# Side-chain replacements in a nanobody against an acyl carrier protein

The starting nanobody covered a patch of helices and loops on an acyl carrier protein from Ruminococcus, where charged and hydrophobic side chains lay side by side. All structures and binding effects described here were computed, not measured.

Target: MNNAIADQIKKMLVENLRIPENILTYDSELFGDEIGLDSIDSIEIVAGIDTLFGIDMTGADREHFQSIRALTEYVESKQG

Starting nanobody: QVQLVESGGGSVQPGESLRLSCQASGRLSSFSRVAWYRQAPGKQRELVARISSWGRTDYGDSAWGRFTISRDNTRNTVYLQMTSLNVEDTAVYYCNGAKVAPGSIFADVEYWGRGTQVTVSS

Predicted structure:
Amino acid sequence: MNNAIADQIKKMLVENLRIPENILTYDSELFGDEIGLDSIDSIEIVAGIDTLFGIDMTGADREHFQSIRALTEYVESKQG
Amino acid sequence: QVQLVESGGGSVQPGESLRLSCQASGRLSSFSRVAWYRQAPGKQRELVARISSWGRTDYGDSAWGRFTISRDNTRNTVYLQMTSLNVEDTAVYYCNGAKVAPGSIFADVEYWGRGTQVTVSS
């Protein structure tokens, strides 16, 4: 996993969704009981990834949204 | 089955305060967000305030600066503290809870209360 990409995604989540930085790790479950994001937040994530990396995540499988690590690996797979 | 029950509505004079409560029959912590909406006669239902499971709050234009949403998972309740009420705040106030659907992170399952009437008149 590219840590620079992961840190950009983390910063985006903290700034755009106002998630406290201290509860958010690379492996935190974004849509489980740990963080608890919903469909409004999913739309924000798609928009944020597009802004940061020019990558369209609409239609990506839900597994790619489950954590910062999953998002990062998806972004890496599309930057080739 | 999950039910949301609003309370705390009533009649008050302009400038007064009210606190609305929304109590969940299941665990409040299972909702990704809880919100208050309102509908005045002849108007569309509008967002008043929303609180996420991590504490992010968002307010509708008509409520900003006067209303505060908070949640108490121990009491299984979400509150709307309303201050400086005016006649234009007269409406039925609805509690709404949402959680992400099991099959898609782009879809929610929503639950609605029956509403509580707030009337502001002199």
């Amino acid at each position: 996993m590219n840590n620079a990409i992961a840190d950009q995604i983390k910063k985006m989540l903290v700034e755009n969704l106002r998630i406290p930085e201290n509860i958010l790790t690379y492996d935190s479950e974004l849509f489980g009981d740990e963080i608890g994001l919903d469909s409004i937040d999913s739309i924000e994530i798609v928009a944020g990834i597009d802004t940061l990396f020019g990558i369209d995540m609409t239609g990506a499988d839900r597994e790619h949204f489950q954590s910062i690590r999953a998002l990062t690996e998806y972004v890496e797979s599309k930057q080739g | 089955q999950v039910q949301l029950v609003e309370s705390g509505g009533g009649s008050v004079q302009p400038g007064e305060s009210l606190r609305l409560s929304c109590q969940a029959s299941g665990r409040l912590s299972s909702f990704s967000r809880v919100a208050w909406y309102r509908q005045a006669p002849g108007k569309q239902r509008e967002l008043v305030a929303r609180i996420s499971s991590w504490g992010r709050t968002d307010y509708g234009d008509s409520a900003w600066g006067r209303f505060t949403i908070s949640r108490d998972n121990t009491r299984n309740t979400v509150y709307l503290q309303m201050t400086s009420l005016n006649v234009e705040d007269t409406a039925v106030y609805y509690c709404n809870g949402a959680k992400v659907a099991p099959g898609s992170i782009f879809a929610d399952v929503e639950y609605w209360g029956r509403g509580t009437q707030v009337t502001v008149s002199s």

Numbering runs sequentially along each chain. Replaced residues are the binder's, and the residues they touch are the target's. Each candidate was built from, and compared with, the incumbent, the best design so far.

Candidate 1 had threonine in place of Ser32 (CDR1) and glutamate in place of Arg56 (CDR2). The serine had hydrogen-bonded to the backbone of target Gly36 and Leu37; the arginine had touched Asn16, Leu17 and Arg18. The pair was predicted to be damaging. No reliable binding geometry emerged, so neither replacement could be singled out.

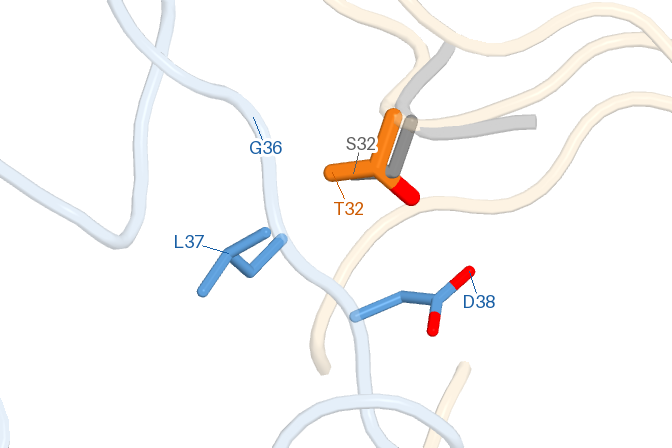
Threonine in place of Ser32 near Gly36, Leu37 and Asp38, with the old side chain gray, the new orange and target residues blue. Here and below, any dashes link polar atoms that lie close in one sampled model; the text goes by what most predictions agree on, which may be fewer bonds.

Candidate 2 carried arginine in place of Ser53 (CDR2) and, in CDR3, aspartate in place of Ser104 and arginine in place of Phe106. These had respectively bonded to target Ile35's backbone, grazed Arg62, and rested against Ser42, Val46 and Phe65. It greatly outperformed in silico and became the incumbent. Arg53 hydrogen-bonded to the backbone of target Asp33 and Glu34, and Arg106 to that of Ala60, while Asp104 had no lasting partner. Long, positive hydrogen-bond donors plausibly suited this acidic protein.

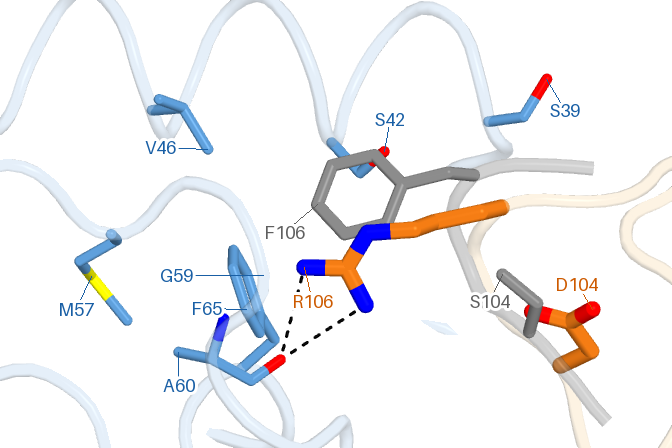
Arginine and aspartate in place of Phe106 and Ser104, with target Ser42, Val46, Ala60 and Phe65.

Candidate 3 put serine in place of Leu28, a CDR1 residue without steady contacts. This was predicted to be tolerated, with no clear gain, and was not kept. The serine also stayed off the target.

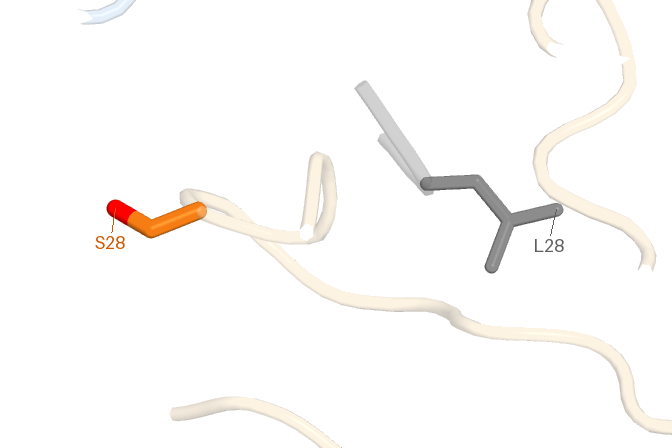
Serine in place of Leu28, with the old binder overlaid on the new pose.

Candidate 4 had leucine in place of the binder's Phe31, which lacked stable contacts, and serine in place of Val100 (CDR3), which had leaned on target Asp38. The combination was computed to be favorable and became the incumbent. Ser100 lay against the target's own Phe31, while Leu31 gained no partner. Removing a greasy group from beside a carboxylate may have helped.

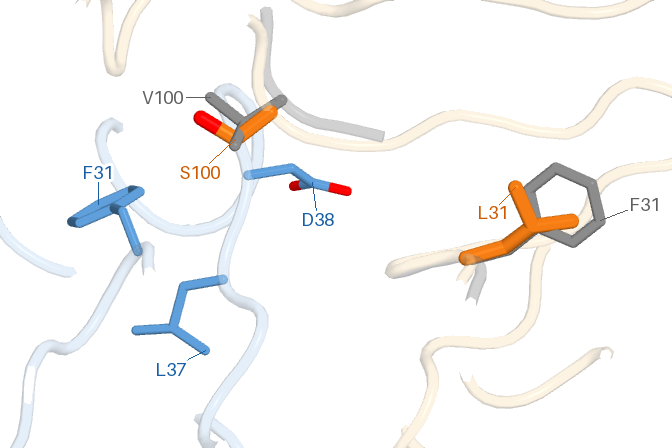
Serine and leucine in place of binder Val100 and Phe31, with target Phe31, Leu37 and Asp38.

Candidate 5 combined tyrosine in place of Ser32, tryptophan in place of Arg33 and aspartate in place of Ser100. The first two had held target Asp38 by a hydrogen bond and a salt bridge; the third had touched Phe31. The set was expected to reduce affinity sharply. The model found no dependable pose, perhaps because the rings crowded Asp38 and removed its charge partner.

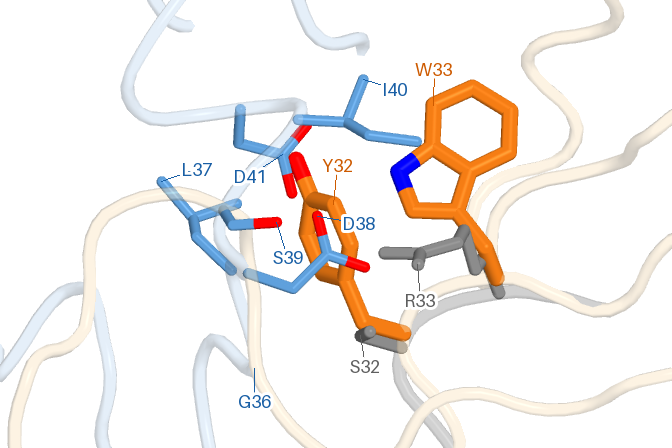
Tyrosine and tryptophan in place of Ser32 and Arg33, overlaid on the earlier pose near target Asp38 and Ile40.

Candidate 6 used isoleucine in place of Trp54, tyrosine in place of Arg56 and alanine in place of Ile105. The tryptophan had covered target Arg18, Ile19, Pro20, Ile23 and Ile35, the arginine had paired with Glu44, and the isoleucine had met Phe31, Arg62 and Phe65. It underperformed badly in silico. Its placement was uncertain, possibly because both hydrophobic anchors had shrunk.

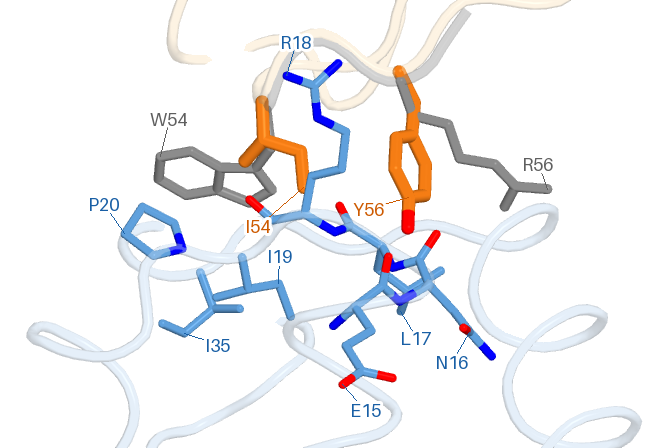
Isoleucine and tyrosine in place of Trp54 and Arg56, overlaid on the earlier pose near target Arg18, Pro20 and Ile35.

Candidate 7 had aspartate in place of Gly103, valine in place of Ile105 and phenylalanine in place of Arg106. The glycine's backbone had bonded to target Arg62, the isoleucine had occupied the Phe31–Phe65 patch, and the arginine had reached Ala60 and Phe65. The changes were predicted to be tolerated, leaving the incumbent standing. Valine kept the isoleucine's partners, phenylalanine met Ser42, Arg62 and Phe65, and binder Asp104 paired with Arg62, perhaps offsetting lost hydrogen bonds.

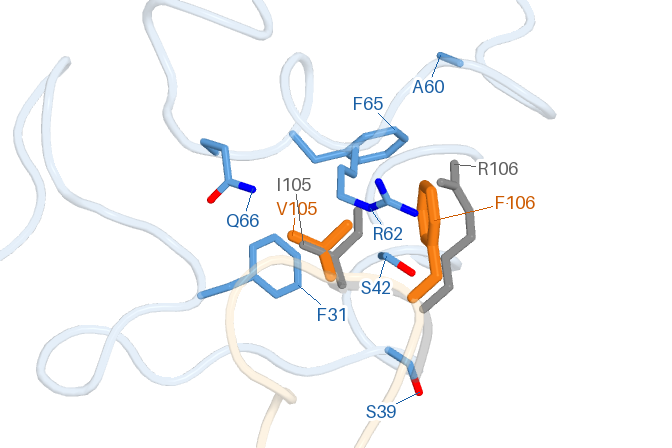
Valine and phenylalanine in place of Ile105 and Arg106, with target Phe31, Arg62 and Phe65.

Candidate 8 placed asparagine in place of Ser32, a partner of target Asp38, and tyrosine in place of Trp54, which had spanned Ile19, Ile23 and Ile35. This was computed to be strongly unfavorable. Asparagine bonded to the Gly36–Leu37 backbone instead, and tyrosine no longer packed against Ile23 or Ile35, suggesting that its ring was too small.

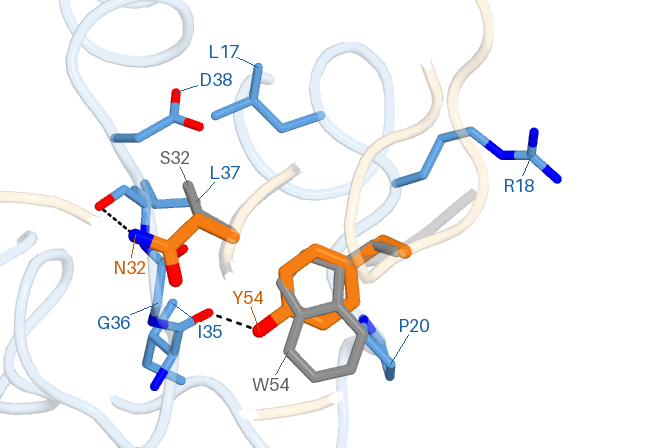
Tyrosine and asparagine in place of Trp54 and Ser32, with target Pro20, Ile35, Gly36 and Asp38.

Candidate 9 had serine in place of Arg53, which had bonded to target Asp33 and Glu34, and arginine in place of Ile105, from the Phe31–Phe65 patch. A large reduction in affinity was expected. Serine lost touch with the target. Arg105 added backbone bonds to Ser39 and Ala60, but binder Arg106 lost its own to Ala60, and a charge among aromatic rings may have been costly.

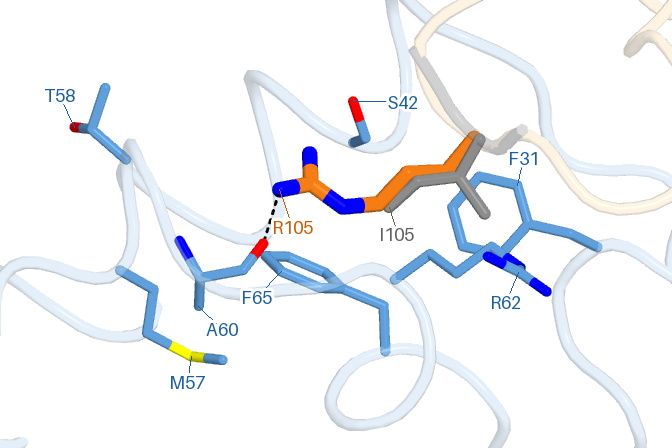
Arginine in place of Ile105, with target Phe31, Ala60, Arg62 and Phe65.

Candidate 10 introduced serine in place of both Arg33, which had engaged target Asp38 and Ile40, and Gly55, whose backbone had bonded to Arg18. It underperformed in silico. Ser33 hydrogen-bonded to Asp38, and Ser55 only brushed Arg18. New salt bridges from binder Arg50 to target Asp38 and Asp41 apparently did not compensate.

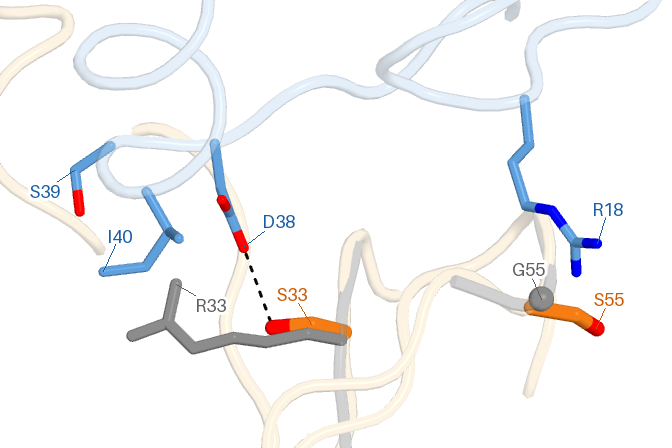
Serines in place of Arg33 and Gly55, with target Arg18, Asp38 and Ile40.

Candidate 11 brought tyrosine in place of Trp54, valine in place of Ser100 and phenylalanine in place of Gly103. The originals had touched the target's Ile19–Ile35 patch, Phe31 and Arg62, respectively. The trio was predicted to be severely damaging. No trustworthy complex formed, though the result echoed the earlier losses of tryptophan.

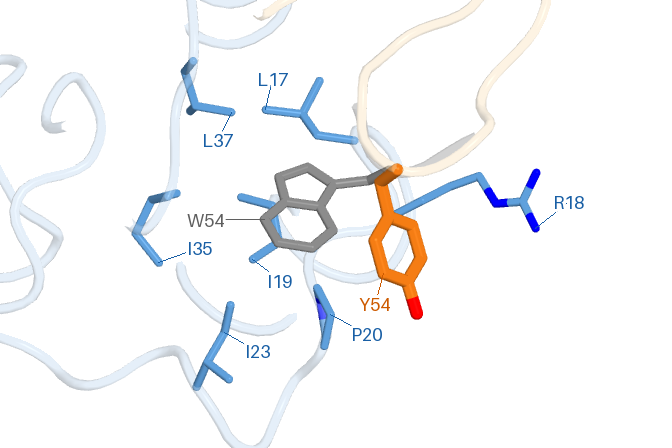
Tyrosine in place of Trp54, overlaid on the earlier pose near target Ile19, Ile23 and Ile35.

Candidate 12 had alanine in place of Ser52, a CDR2 residue with no persistent target contact. The replacement was computed to be unfavorable. Alanine made no contact either, and the interface offered no explanation; the hydroxyl may have supported the loop's shape.

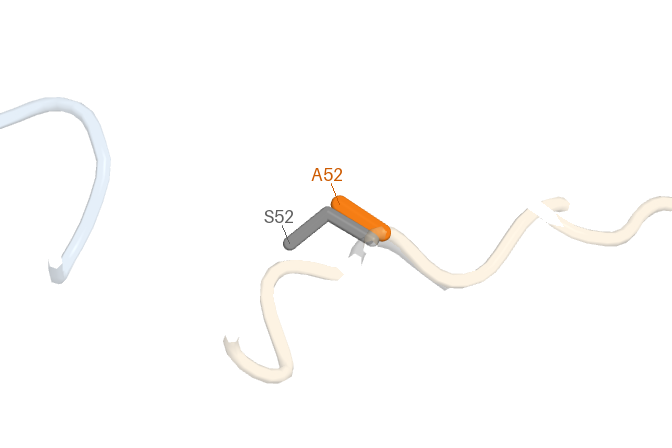
Alanine in place of Ser52, with no target residue near enough to draw.

Candidate 13 put proline in place of Arg56, the salt-bridge partner of target Glu44. It was expected to reduce affinity greatly. Proline lay against Leu17 and Arg18, and binder Gly55 lost its bond to Arg18. Both the missing charge and a constrained backbone could have contributed.

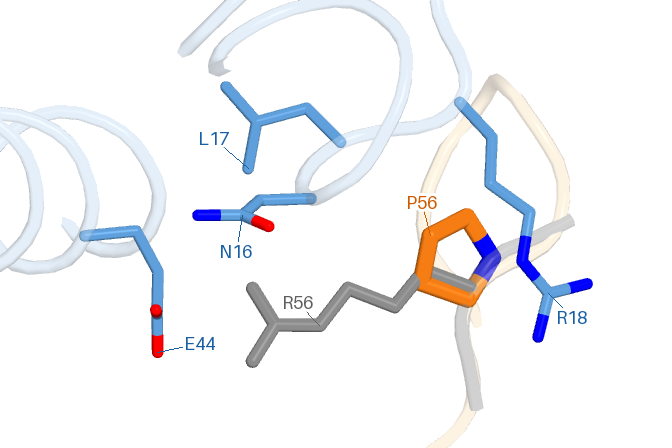
Proline in place of Arg56, with target Leu17, Arg18 and Glu44.

Candidate 14 combined lysine in place of Arg50, serine in place of Arg53 and lysine in place of Gly103, giving up residues that had touched target Ile40, Asp33 and Glu34, and Arg62, respectively. It fell far short in silico. Without a credible pose the cause stayed open, though Arg53 was again missing.

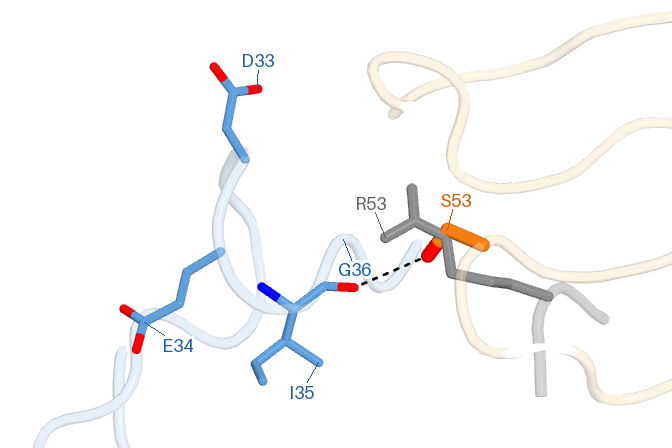
Serine in place of Arg53, with target Asp33, Glu34 and Ile35.

Candidate 15 again had serine in place of Leu28, which still lacked steady contacts. This time it was predicted to be advantageous and became the incumbent. Serine only grazed target Asp33, but binder Arg33 gained a backbone bond and packing with Asp38, while Ser32 switched its bond to Gly36. The benefit seemed indirect and dependent on the surrounding sequence.

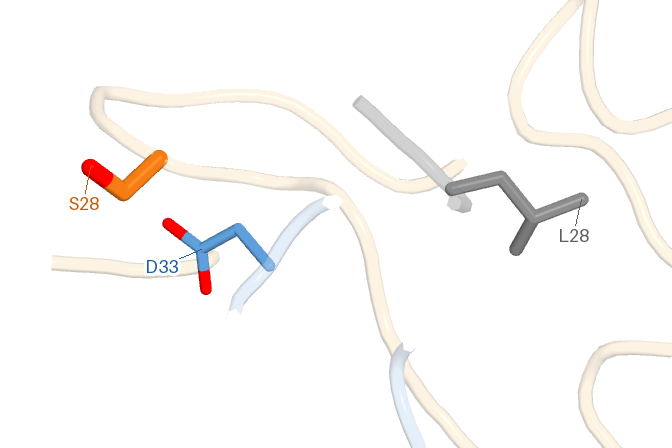
Serine in place of Leu28 near target Asp33, with the old binder overlaid on the new pose.

Candidate 16 carried threonine in place of Arg33, which had gripped target Asp38 and Ile40, and tyrosine in place of Ile105, which had met Phe31, Arg62 and Phe65. The pair was computed to be highly unfavorable. Threonine hydrogen-bonded to Asp38 but could not form the salt bridge. Tyrosine kept the isoleucine's partners, yet binder Ser100 and Ala101 lost their bonds to Arg62, possibly through crowding.

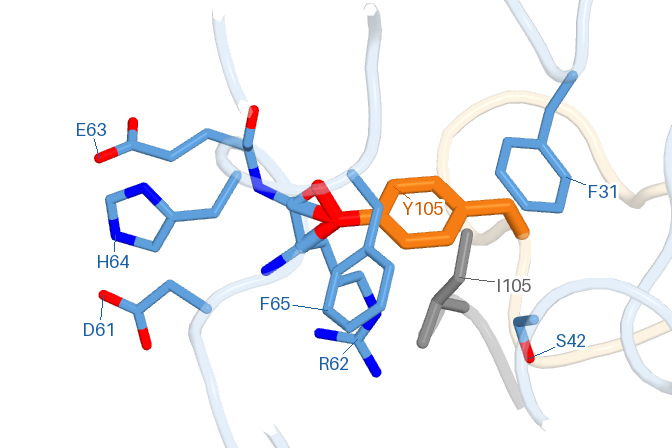
Tyrosine in place of Ile105, with target Phe31, Arg62 and Phe65.

Candidate 17 had aspartate in place of Ala101, threonine in place of Gly103 and glutamate in place of Val109. The alanine's backbone had bonded to target Arg62, the glycine had skimmed it, and the valine had no regular partner. The set was predicted to be tolerated, without displacing the incumbent. Those contacts persisted, probably because a backbone bond depends little on the side chain.

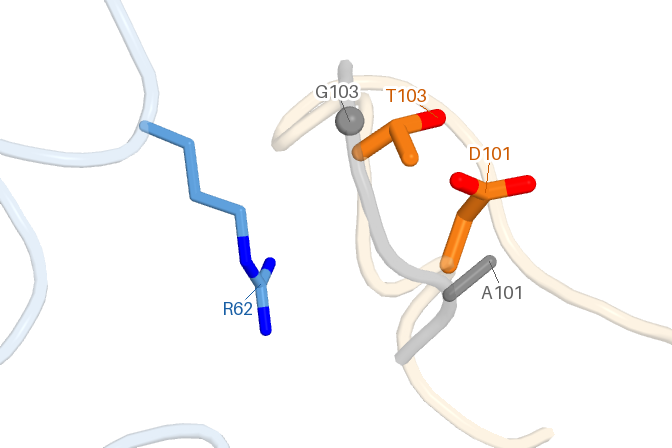
Aspartate and threonine in place of Ala101 and Gly103, with target Arg62.

Candidate 18 used arginine in place of Ser100, which had touched target Phe31 and bonded to Arg62, and asparagine in place of Pro102, which had no steady contact. It was predicted to be very damaging. Arg100 bonded to Phe31's backbone, but neither it nor binder Ala101 held Arg62. Charge repulsion or a loosened loop might have been responsible.

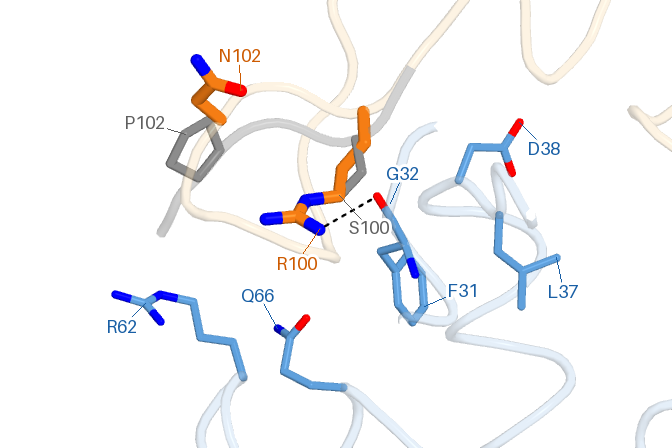
Arginine and asparagine in place of Ser100 and Pro102, with target Phe31, Asp38 and Arg62.

Candidate 15 was the best overall, with a confidently modelled interface, and far outperformed the start in silico. It carried Ser28, Leu31, Arg53, Ser100, Asp104 and Arg106.

Final nanobody: QVQLVESGGGSVQPGESLRLSCQASGRSSSLSRVAWYRQAPGKQRELVARISRWGRTDYGDSAWGRFTISRDNTRNTVYLQMTSLNVEDTAVYYCNGAKSAPGDIRADVEYWGRGTQVTVSS

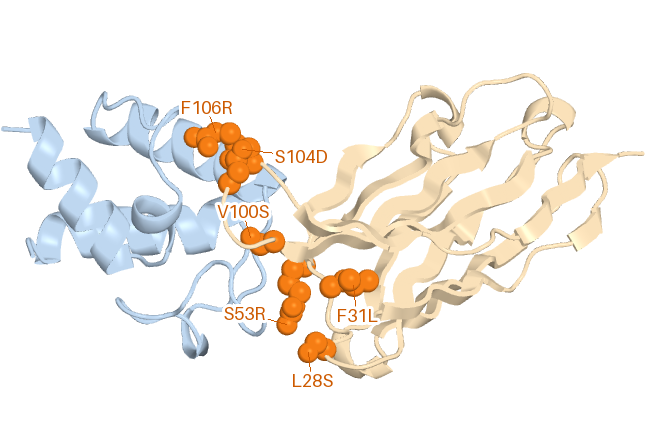
The final complex, with the target pale blue, the binder pale orange and the changed side chains as orange spheres.

The predictions favored two hydrophobic anchors on the binder: tryptophan at 54, over target Ile19, Pro20, Ile23 and Ile35, and isoleucine or valine at 105, against Phe31 and Phe65. Around them, they favored arginines at 33 for target Asp38, at 53 for the Asp33–Glu34 backbone and at 56 near Glu44. Small residues suited binder positions 32, 55 and 100, serine was preferred at 52 and, in the final context, at 28, and 106 accepted arginine or phenylalanine. They disfavored smaller anchors, bulk at 32, arginine or tyrosine at 105, proline at 56 and removal of the arginines at 33 or 53, although most of these lessons came from combined replacements.